# Substitutions in an antibody Fv against a helix-turn-helix protein

The target, a DNA-binding helix-turn-helix protein from Anaerofustis stercorihominis: MDINLKNIGNRLKEIRKRERYTQENVAEFADISTSHYSHIENGTTKPSLNTLIRIVNVLNVSMDEVLDIELNKKSLYITLEEIDKIFRNCNMKQRNLLINNMIYLQNNKFPECIIEEIQNSRKPKWHNR

The starting Fv: VH: QVQLVQSGAEVKKPGSSVKVSCEASGVLFKKLSYSWVRQAPGQGLEWMGGIDLRYGTTNYAQKFQGRVTITADGLTSTVYMELSRLRSEDTAVYFCARAPPQRSISGSRFTIWGQGTMVTVSA VL: DIQMTQSPSSLSASVGDRVTITCRASQSISSYLNWYQQKPGKAPSLLIFSASSLRSGVPSRFSGSGSGTDFTLTISSLQPEDFATYYCQQTNSYPFTFGQGTKVEIK

Predicted complex (target, then binder):
């Protein structure tokens, strides 16, 4: 899968401007050269994971906010979408029963065998704690 | 280029107070955090406290709690440290230092330092 | 408060020597440890942050390692400009305590 560095760079630029930082500010705070940051922002250089983490920490945003367009969102949103489909086919009594069962499973530490099956069939996965 | 310029040397009597200023250059003053670190002659570095201007919070080392006050003036981009009830043991060079923005308390680092202010406490 | 203990307190070395300075924390600080260099009459200067990250512009002869409670600063080949006092600092939690310092003198 080719990552679109231009999309990531544009996202960083939007967030940087929202924080009212110059490129020089972000580079200083992330301890990289201004030219290196400029190339990342323009999409001409792929940042290392470490460099991207430093930048994201400086900008005080989630990595998801930067990578939103490039991420495969199926692992979480499929689960929520599947739940929504089930609820749309339920009356209020059925919804309350389903919610009560979800709370019961949560309170009983969501059996380890079920957690393990979900993790093995979908990676990465949310977890309940 | 970012610089921290501190006020000049001071000579004080025991029991008095001193207020040291640290003027920051640049437009980001209110988004950053500053610390005060002192060094007695021939001794090591001692963190006194700091201020996070984004959130308006201060933290002081317990040794200085009740005697140190760190404040800031956004109009002049200046951080102040006031130390009261001075003793001869407070004779030291006092440094201000600046840290990059960060998400949490952990992982701070002091990348820009002032030149230091000598405060001498003698009778 | 987290106490930081440096070893040795001072050392003498020749140009070209490998120098190792250690820093021990009284409790785990993960990797939240910084190293500073201070020359006489000057403010401290950051060398290494997060235990092993070399600050931009610092010569590659400086390196840091460790996590938890035990940390090491290494100068692979000592240069004349490296005589100074070196401080570790934890930034895991307030107060951000410093080690007592290690004075490196040229023989």
């Amino acid at each position: 899968m080719d990552i679109n560095l231009k999309n990531i760079g544009n996202r960083l630029k939007e967030i940087r401007k929202r924080e009212r930082y110059t490129q020089e500010n972000v580079a200083e705070f992330a301890d990289i050269s201004t030219s290196h940051y400029s190339h990342i922002e323009n999409g001409t250089t792929k940042p290392s994971l470490n460099t991207l983490i430093r930048i994201v920490n400086v900008l005080n945003v989630s990595m998801d906010e930067v990578l939103d367009i490039e991420l495969n969102k199926k692992s979480l949103y499929i689960t929520l979408e599947e739940i929504d489909k089930i609820f749309r086919n339920c009356n209020m009594k059925q919804r309350n029963l389903l919610i009560n069962n979800m709370i019961y499973l949560q309170n009983n530490k969501f059996p380890e065998c079920i957690i393990e099956e979900i993790q093995n069939s979908r990676k990465p996965k949310w977890h309940n704690r | 280029q970012v610089q921290l310029v501190q006020s000049g040397a001071e000579v004080k009597k025991p029991g008095s107070s001193v207020k040291v200023s640290c003027e920051a250059s640049g437009v980001l003053f209110k988004k950053l955090s500053y610390s005060w670190v002192r060094q007695a002659p021939g001794q090591g570095l001692e963190w006194m406290g700091g201020i996070d201007l984004r959130y308006g919070t201060t933290n002081y080392a317990q040794k200085f709690q009740g005697r140190v006050t760190i404040t800031a003036d956004g109009l002049t981009s200046t951080v102040y440290m006031e130390l009261s009830r001075l003793r001869s043991e407070d004779t030291a060079v006092y440094f201000c230092a600046r840290a990059p923005p960060q998400r949490s308390i952990s992982g701070s680092r002091f990348t820009i330092w002032g030149q230091g202010t000598m405060v001498t406490v003698s009778a | 408060d987290i106490q930081m203990t440096q070893s040795p307190s001072s050392l003498s070395a020749s140009v070209g020597d490998r120098v190792t300075i250690t820093c021990r924390a009284s409790q785990s600080i993960s990797s939240y440890l910084n190293w500073y260099q201070q020359k006489p009459g000057k403010a401290p200067s950051l060398l290494i942050f997060s235990a092993s990250s070399l600050r931009s512009g610092v010569p590659s002869r400086f390196s840091g390692s460790g996590s938890g409670t035990d940390f090491t600063l290494t100068i692979s080949s000592l240069q004349p400009e490296d005589f100074a006092t070196y401080y570790c600092q934890q930034t895991n939690s307030y107060p951000f305590t410093f080690g007592q310092g290690t004075k490196v003198e040229i023989k």

The site is largely helical. Target Tyr21 and Phe29 offer aromatic surface, Glu19, Glu28 and Asp31 carry negative charge, and another stretch runs from Asn50 to Ser62. Binder residues are marked heavy or light, and numbering is sequential along each chain.

All structures and outcomes are computed, and none is confirmed by experiment. Each mutant is compared with the template, the best design so far.

## Heavy Pro101Asn/Arg103His/Ile112Leu

Problem: How does this CDR-H3 mutant fare?

Solution: Computed binding goes down. In the template, heavy Pro101 rests against target Phe29, heavy Arg103 hydrogen-bonds to target Val56, Asn57 and Val61, and heavy Ile112 grazes target Glu28. The mutant cannot be placed reliably, leaving the cause open.

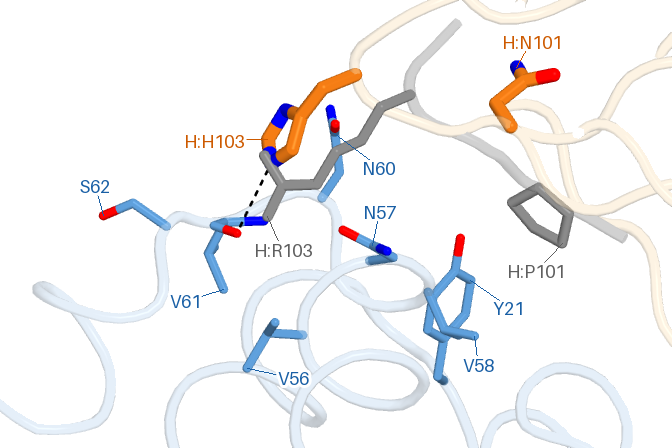
Heavy Arg103His/Pro101Asn, old side chains gray and new orange, with target Asn57, Asn60 and Val61 in blue. Here and below, any dashes link polar atoms that lie close in one sampled model; only those that persist from model to model count as bonds in the text.

## Heavy Leu28Ala/Pro101Ala/Ile112Met

Problem: What do two alanines and a methionine do?

Solution: The mutant scores below the template, with an uncertain pose. Heavy Leu28 in CDR-H1 covers target Tyr21, Asn25 and Phe29, so alanine here and at heavy 101 plausibly sacrifices nonpolar contact.

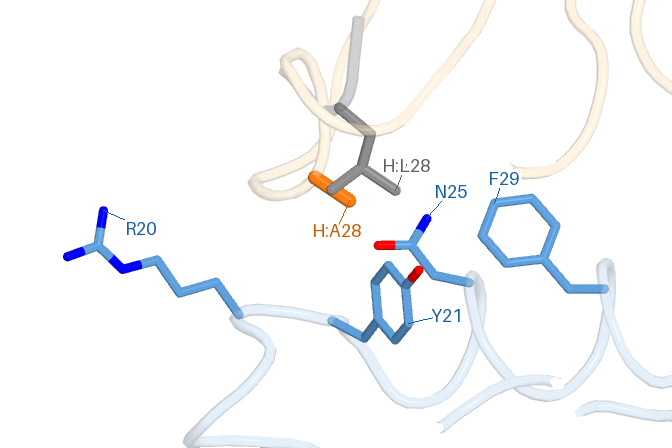
Heavy Leu28Ala with target Tyr21, Asn25 and Phe29.

## Heavy Arg103Pro/Ile105Pro and light Ser53Asp

Problem: What follows from prolines in CDR-H3 and an acid in CDR-L2?

Solution: The modelled interface improves, making this the template. Light Ser53 only brushes target Arg54, whereas aspartate forms a salt bridge with it and hydrogen-bonds to target Asn50. Heavy Tyr55 gains a hydrogen bond to target Asn60. These gains may outweigh the bonds lost at heavy 103, where proline still touches target Asn57. Heavy 105 has no steady contact either way.

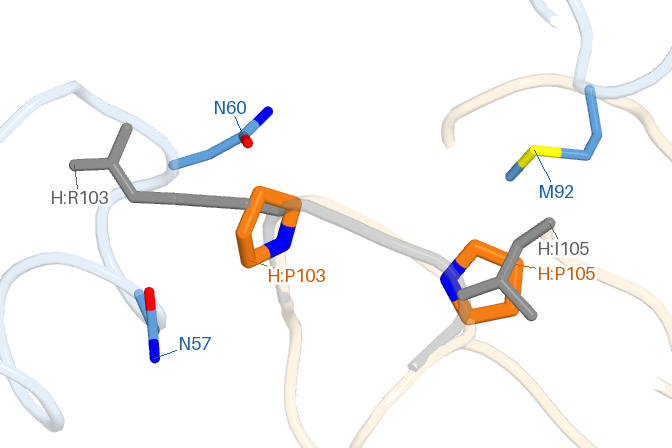
Heavy Arg103Pro/Ile105Pro with target Asn57 and Asn60, the old binder overlaid on the new pose.

## Heavy Arg98Tyr and light Asp53Glu/Arg55Ala

Problem: What if two arginines go and the acid lengthens?

Solution: Computed binding goes down sharply, and no dependable pose emerges. Tyrosine cannot keep the salt bridge from heavy Arg98 to target Glu28, and glutamate may fit target Arg54 less well. Light Arg55 has only marginal contact with target Asp31 to lose.

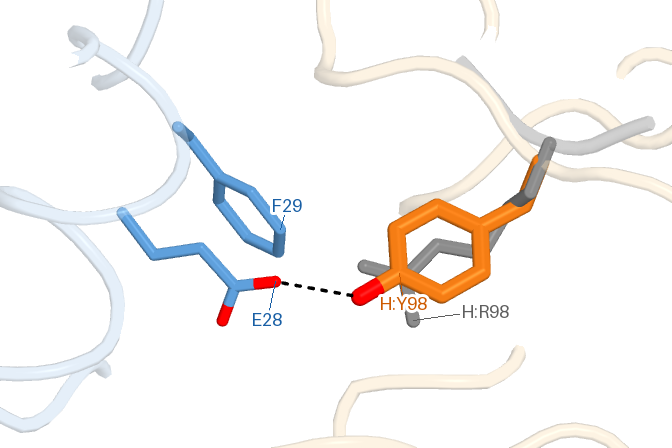
Heavy Arg98Tyr with target Glu28 and Phe29.

## Heavy Leu32Ala and light Ser56Arg

Problem: What comes of shrinking one side chain and enlarging another?

Solution: The pair is expected to reduce affinity. In the template, heavy Leu32 lies against target Phe29, and the light Ser56 backbone hydrogen-bonds to target Asp31. Lost packing or added bulk could be responsible, but the mutant's placement is unclear.

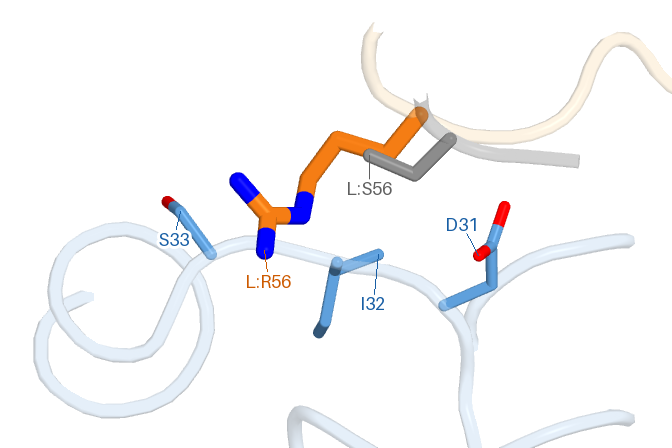
Light Ser56Arg with target Asp31, Ile32 and Ser33.

## Heavy Pro103Arg/Ser104Asn/Gly107Phe

Problem: How does arginine fare on returning with new neighbours?

Solution: Computed binding goes up, and the mutant is carried forward. Where proline meets only target Asn57, heavy Arg103 makes a backbone-to-backbone hydrogen bond with it and extends along target Asn60, Val61 and Ser62. Heavy 104 and 107, previously unengaged, now meet target Asn57 through a backbone hydrogen bond and packing, respectively. All three may contribute.

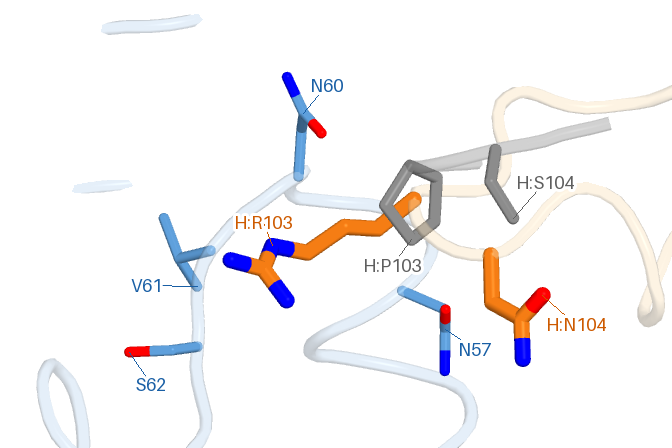
Heavy Pro103Arg/Ser104Asn with target Asn57, Asn60, Val61 and Ser62.

## Heavy Arg103Pro and light Asp53Lys

Problem: What does proline do alongside a charge reversal?

Solution: This is expected to be a much weaker binder, and its pose is unresolved. Lysine replaces the salt-bridge partner of target Arg54 with a like charge, suggesting repulsion, while proline lacks the reach of heavy Arg103.

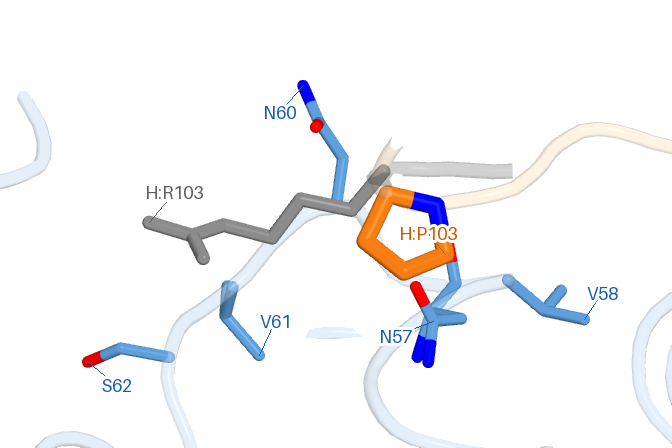
Heavy Arg103Pro, overlaid on the template's pose, with target Asn57, Asn60 and Ser62.

## Heavy Leu28Phe/Pro100Thr and light Phe49Tyr

Problem: How do an added ring and two hydroxyls compare?

Solution: The modelled interface deteriorates. Heavy Phe28 adds contact with target Arg20, heavy Thr100 stays against target Phe29, and light Tyr49, in the framework, gains a hydrogen bond to target Asp31. Losses elsewhere probably count for more: heavy Leu32 leaves target Phe29, heavy Arg54 loses a hydrogen bond to target Tyr21, and heavy Arg98 loses its bridge to target Glu28.

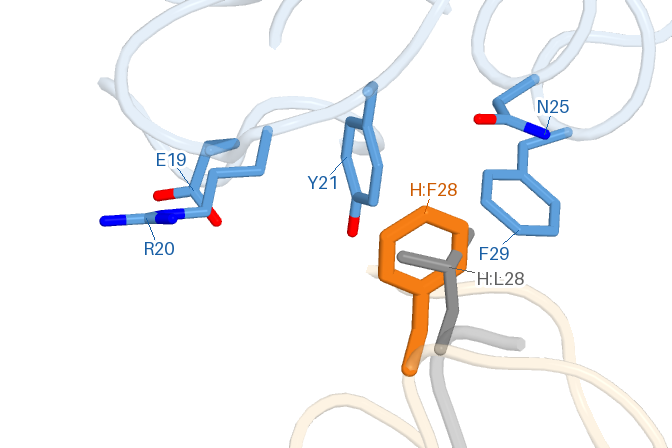
Heavy Leu28Phe with target Arg20, Tyr21 and Phe29.

## Heavy Lys31Pro/Pro101Ala/Arg103Met

Problem: What do three nonpolar replacements bring?

Solution: The mutant scores far below the template and has no trustworthy pose. Heavy Lys31 holds target Glu19 by a salt bridge and a hydrogen bond, which proline cannot reproduce. The CDR-H3 substitutions may also loosen contact with target Phe29 and Asn57.

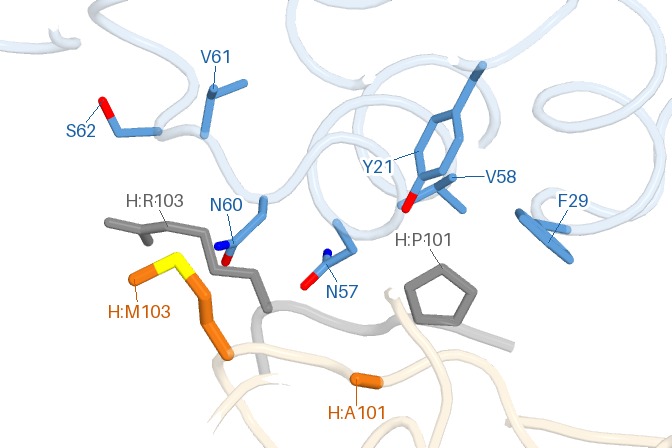
Heavy Arg103Met/Pro101Ala, overlaid on the template's pose, with target Phe29 and Asn57.

## Heavy Leu32Thr/Pro101Ser and light Leu54Val

Problem: What about two small polar residues and a valine?

Solution: Computed binding goes down steeply, with no reliable placement. Heavy Leu32 and Pro101 both press on target Phe29, whose ring probably suits hydroxyls poorly. Light Leu54 only skims target Asp31.

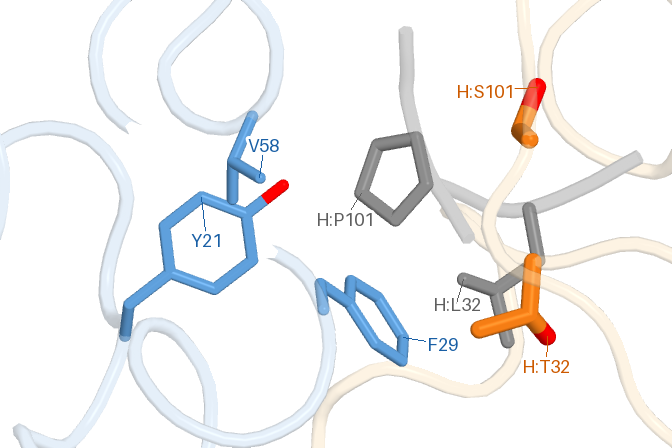
Heavy Pro101Ser/Leu32Thr with target Tyr21, Phe29 and Val58.

## Heavy Arg103Gly

Problem: What happens when this side chain alone is removed?

Solution: The substitution is expected to reduce affinity. Glycine hardly reaches target Asn57 and Asn60, and heavy Asn104 and light Ser56 each lose a hydrogen bond. Arginine evidently contributes, perhaps by steadying the loop as well as through its own packing.

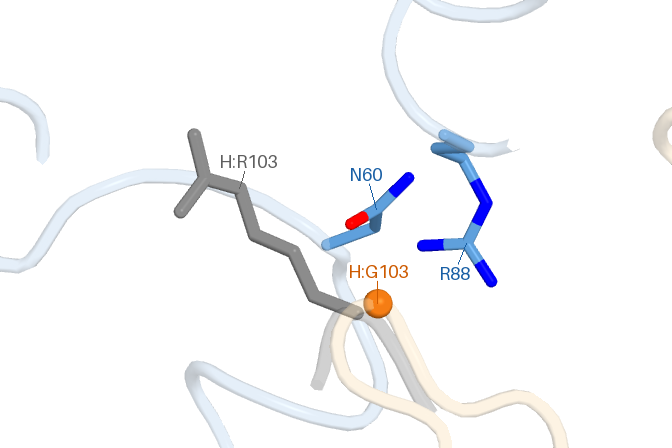
Heavy Arg103Gly with target Asn60 and Arg88, the old binder overlaid on the new pose.

## Heavy Leu28Val/Arg54Tyr/Tyr55Phe

Problem: What results from changing CDR-H1 and CDR-H2 together?

Solution: The modelled interface deteriorates greatly, and the pose shifts. Heavy Val28 retains only target Tyr21. Heavy Tyr54 lacks arginine's bonds to target Glu19 and Tyr21, and heavy Phe55 has no hydroxyl for target Asn60. Heavy Arg103 also leaves target Asn57, suggesting that these loops help position CDR-H3.

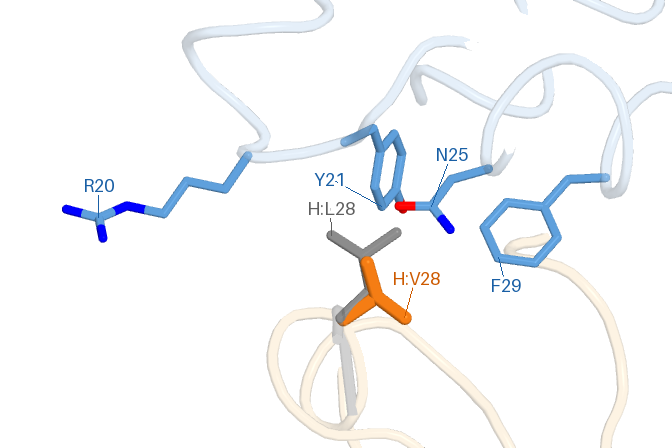
Heavy Leu28Val with target Tyr21, Asn25 and Phe29, the old binder overlaid on the new pose.

## Light Ser31Ile/Phe96Trp

Problem: What do larger residues in CDR-L1 and CDR-L3 do?

Solution: The mutant scores above the template and replaces it. Neither position steadily touches the target before or after. Light Asp53 regains a hydrogen bond to target Asn50, but the contacts do not show why.

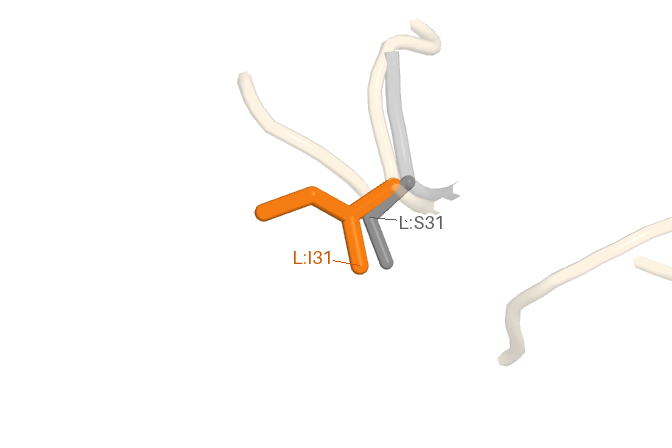
Light Ser31Ile, with no target residue near enough to draw.

## Heavy Arg103Ile and light Asp53Ser

Problem: What if both charges are removed?

Solution: A much weaker binder is expected. Light Ser53 loses the bonds to target Asn50 and Arg54. Heavy Ile103 keeps the backbone bond to target Asn57 but misses Val61 and Ser62, while heavy Asn104 and Phe107 disengage. Both substitutions probably cost something.

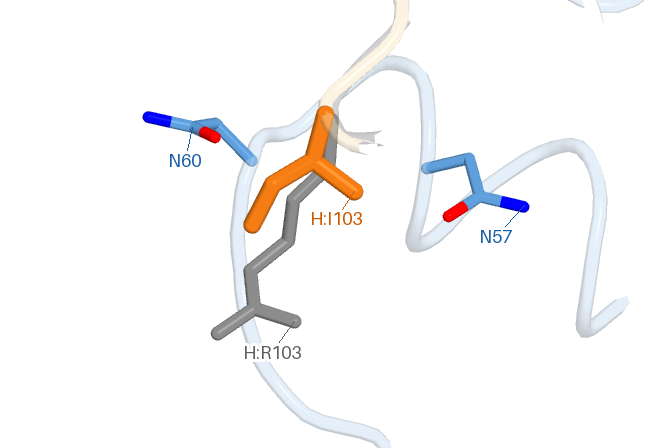
Heavy Arg103Ile with target Asn57 and Asn60, the old binder overlaid on the new pose.

## Heavy Pro101Val/Arg103Gln

Problem: How do valine and glutamine compare in CDR-H3?

Solution: Computed binding goes far down, leaving the pose in doubt. Valine is nonpolar but lacks the ring that may shape the loop against target Phe29. Glutamine may be too short to reach target Ser62.

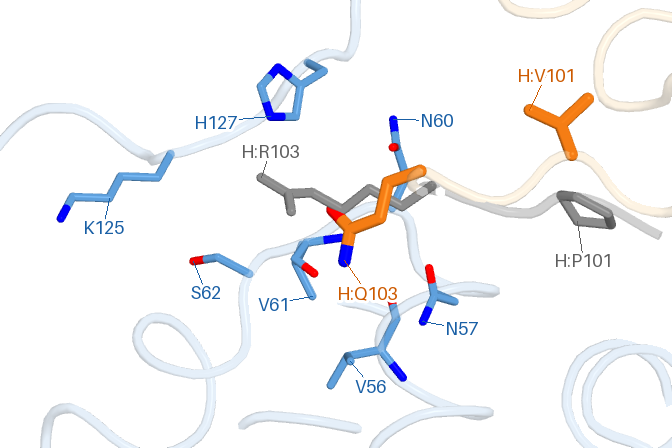
Heavy Arg103Gln/Pro101Val, overlaid on the template's pose, with target Asn57, Asn60 and Ser62.

## Heavy Pro101Arg

Problem: What does replacing only this proline do?

Solution: It is expected to reduce affinity greatly. No credible pose is found, but a long, charged side chain seems ill suited to proline's place against target Phe29.

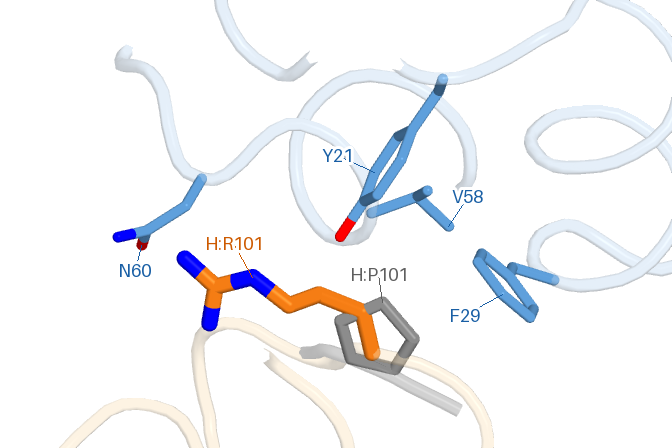
Heavy Pro101Arg with target Tyr21, Phe29 and Val58.

## Heavy Asp52Ile

Problem: What if a CDR-H2 acid becomes nonpolar?

Solution: The substitution is expected to enhance affinity and is kept. Neither residue contacts the target steadily, but nearby heavy Arg54 now leans on target Asn60. The effect appears indirect, perhaps through loop shape.

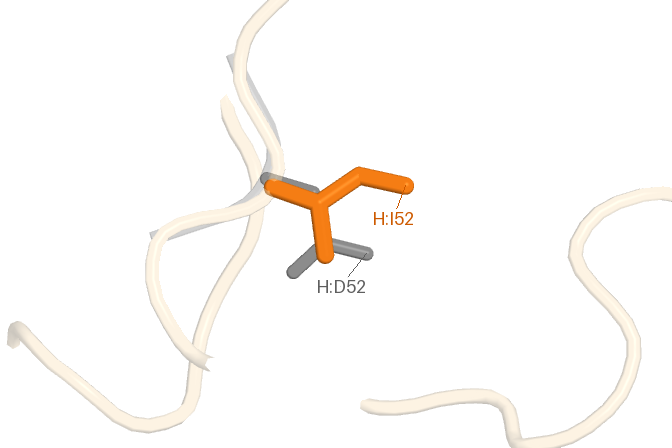
Heavy Asp52Ile, with no target residue near enough to draw.

## The resulting design

The best design overall: VH: QVQLVQSGAEVKKPGSSVKVSCEASGVLFKKLSYSWVRQAPGQGLEWMGGIILRYGTTNYAQKFQGRVTITADGLTSTVYMELSRLRSEDTAVYFCARAPPQRNPSFSRFTIWGQGTMVTVSA VL: DIQMTQSPSSLSASVGDRVTITCRASQSISIYLNWYQQKPGKAPSLLIFSASDLRSGVPSRFSGSGSGTDFTLTISSLQPEDFATYYCQQTNSYPWTFGQGTKVEIK

It carries heavy Asp52Ile/Ser104Asn/Ile105Pro/Gly107Phe and light Ser31Ile/Ser53Asp/Phe96Trp. It scores far above the start, with moderate confidence in the predicted interface.

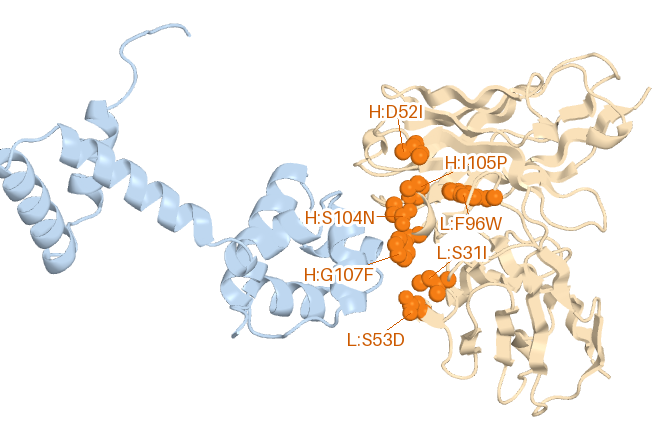
The final complex, target pale blue and binder pale orange, with substituted side chains as orange spheres.

## What this target wants

The predictions favor nonpolar side chains around target Tyr21 and Phe29: leucine at heavy 28 and 32, and proline at heavy 100 and 101. Around these they favor complementary charges, with heavy Lys31 and Arg54 for target Glu19, heavy Arg98 for target Glu28, and light Asp53 for target Arg54. Heavy Arg103, Asn104 and Phe107 gather on target Asn57, while heavy Tyr55 and light Ser56 hydrogen-bond to target Asn60 and Asp31, respectively.

Only heavy Pro101, Arg103 and Ile52 are supported by single substitutions; the other preferences are inferred from grouped changes and contacts. Positions without direct contact can also help. The predictions argue against replacing heavy Pro101, stripping the side chain from heavy Arg103, removing or reversing paired charges, and gaining new contacts at the expense of established ones.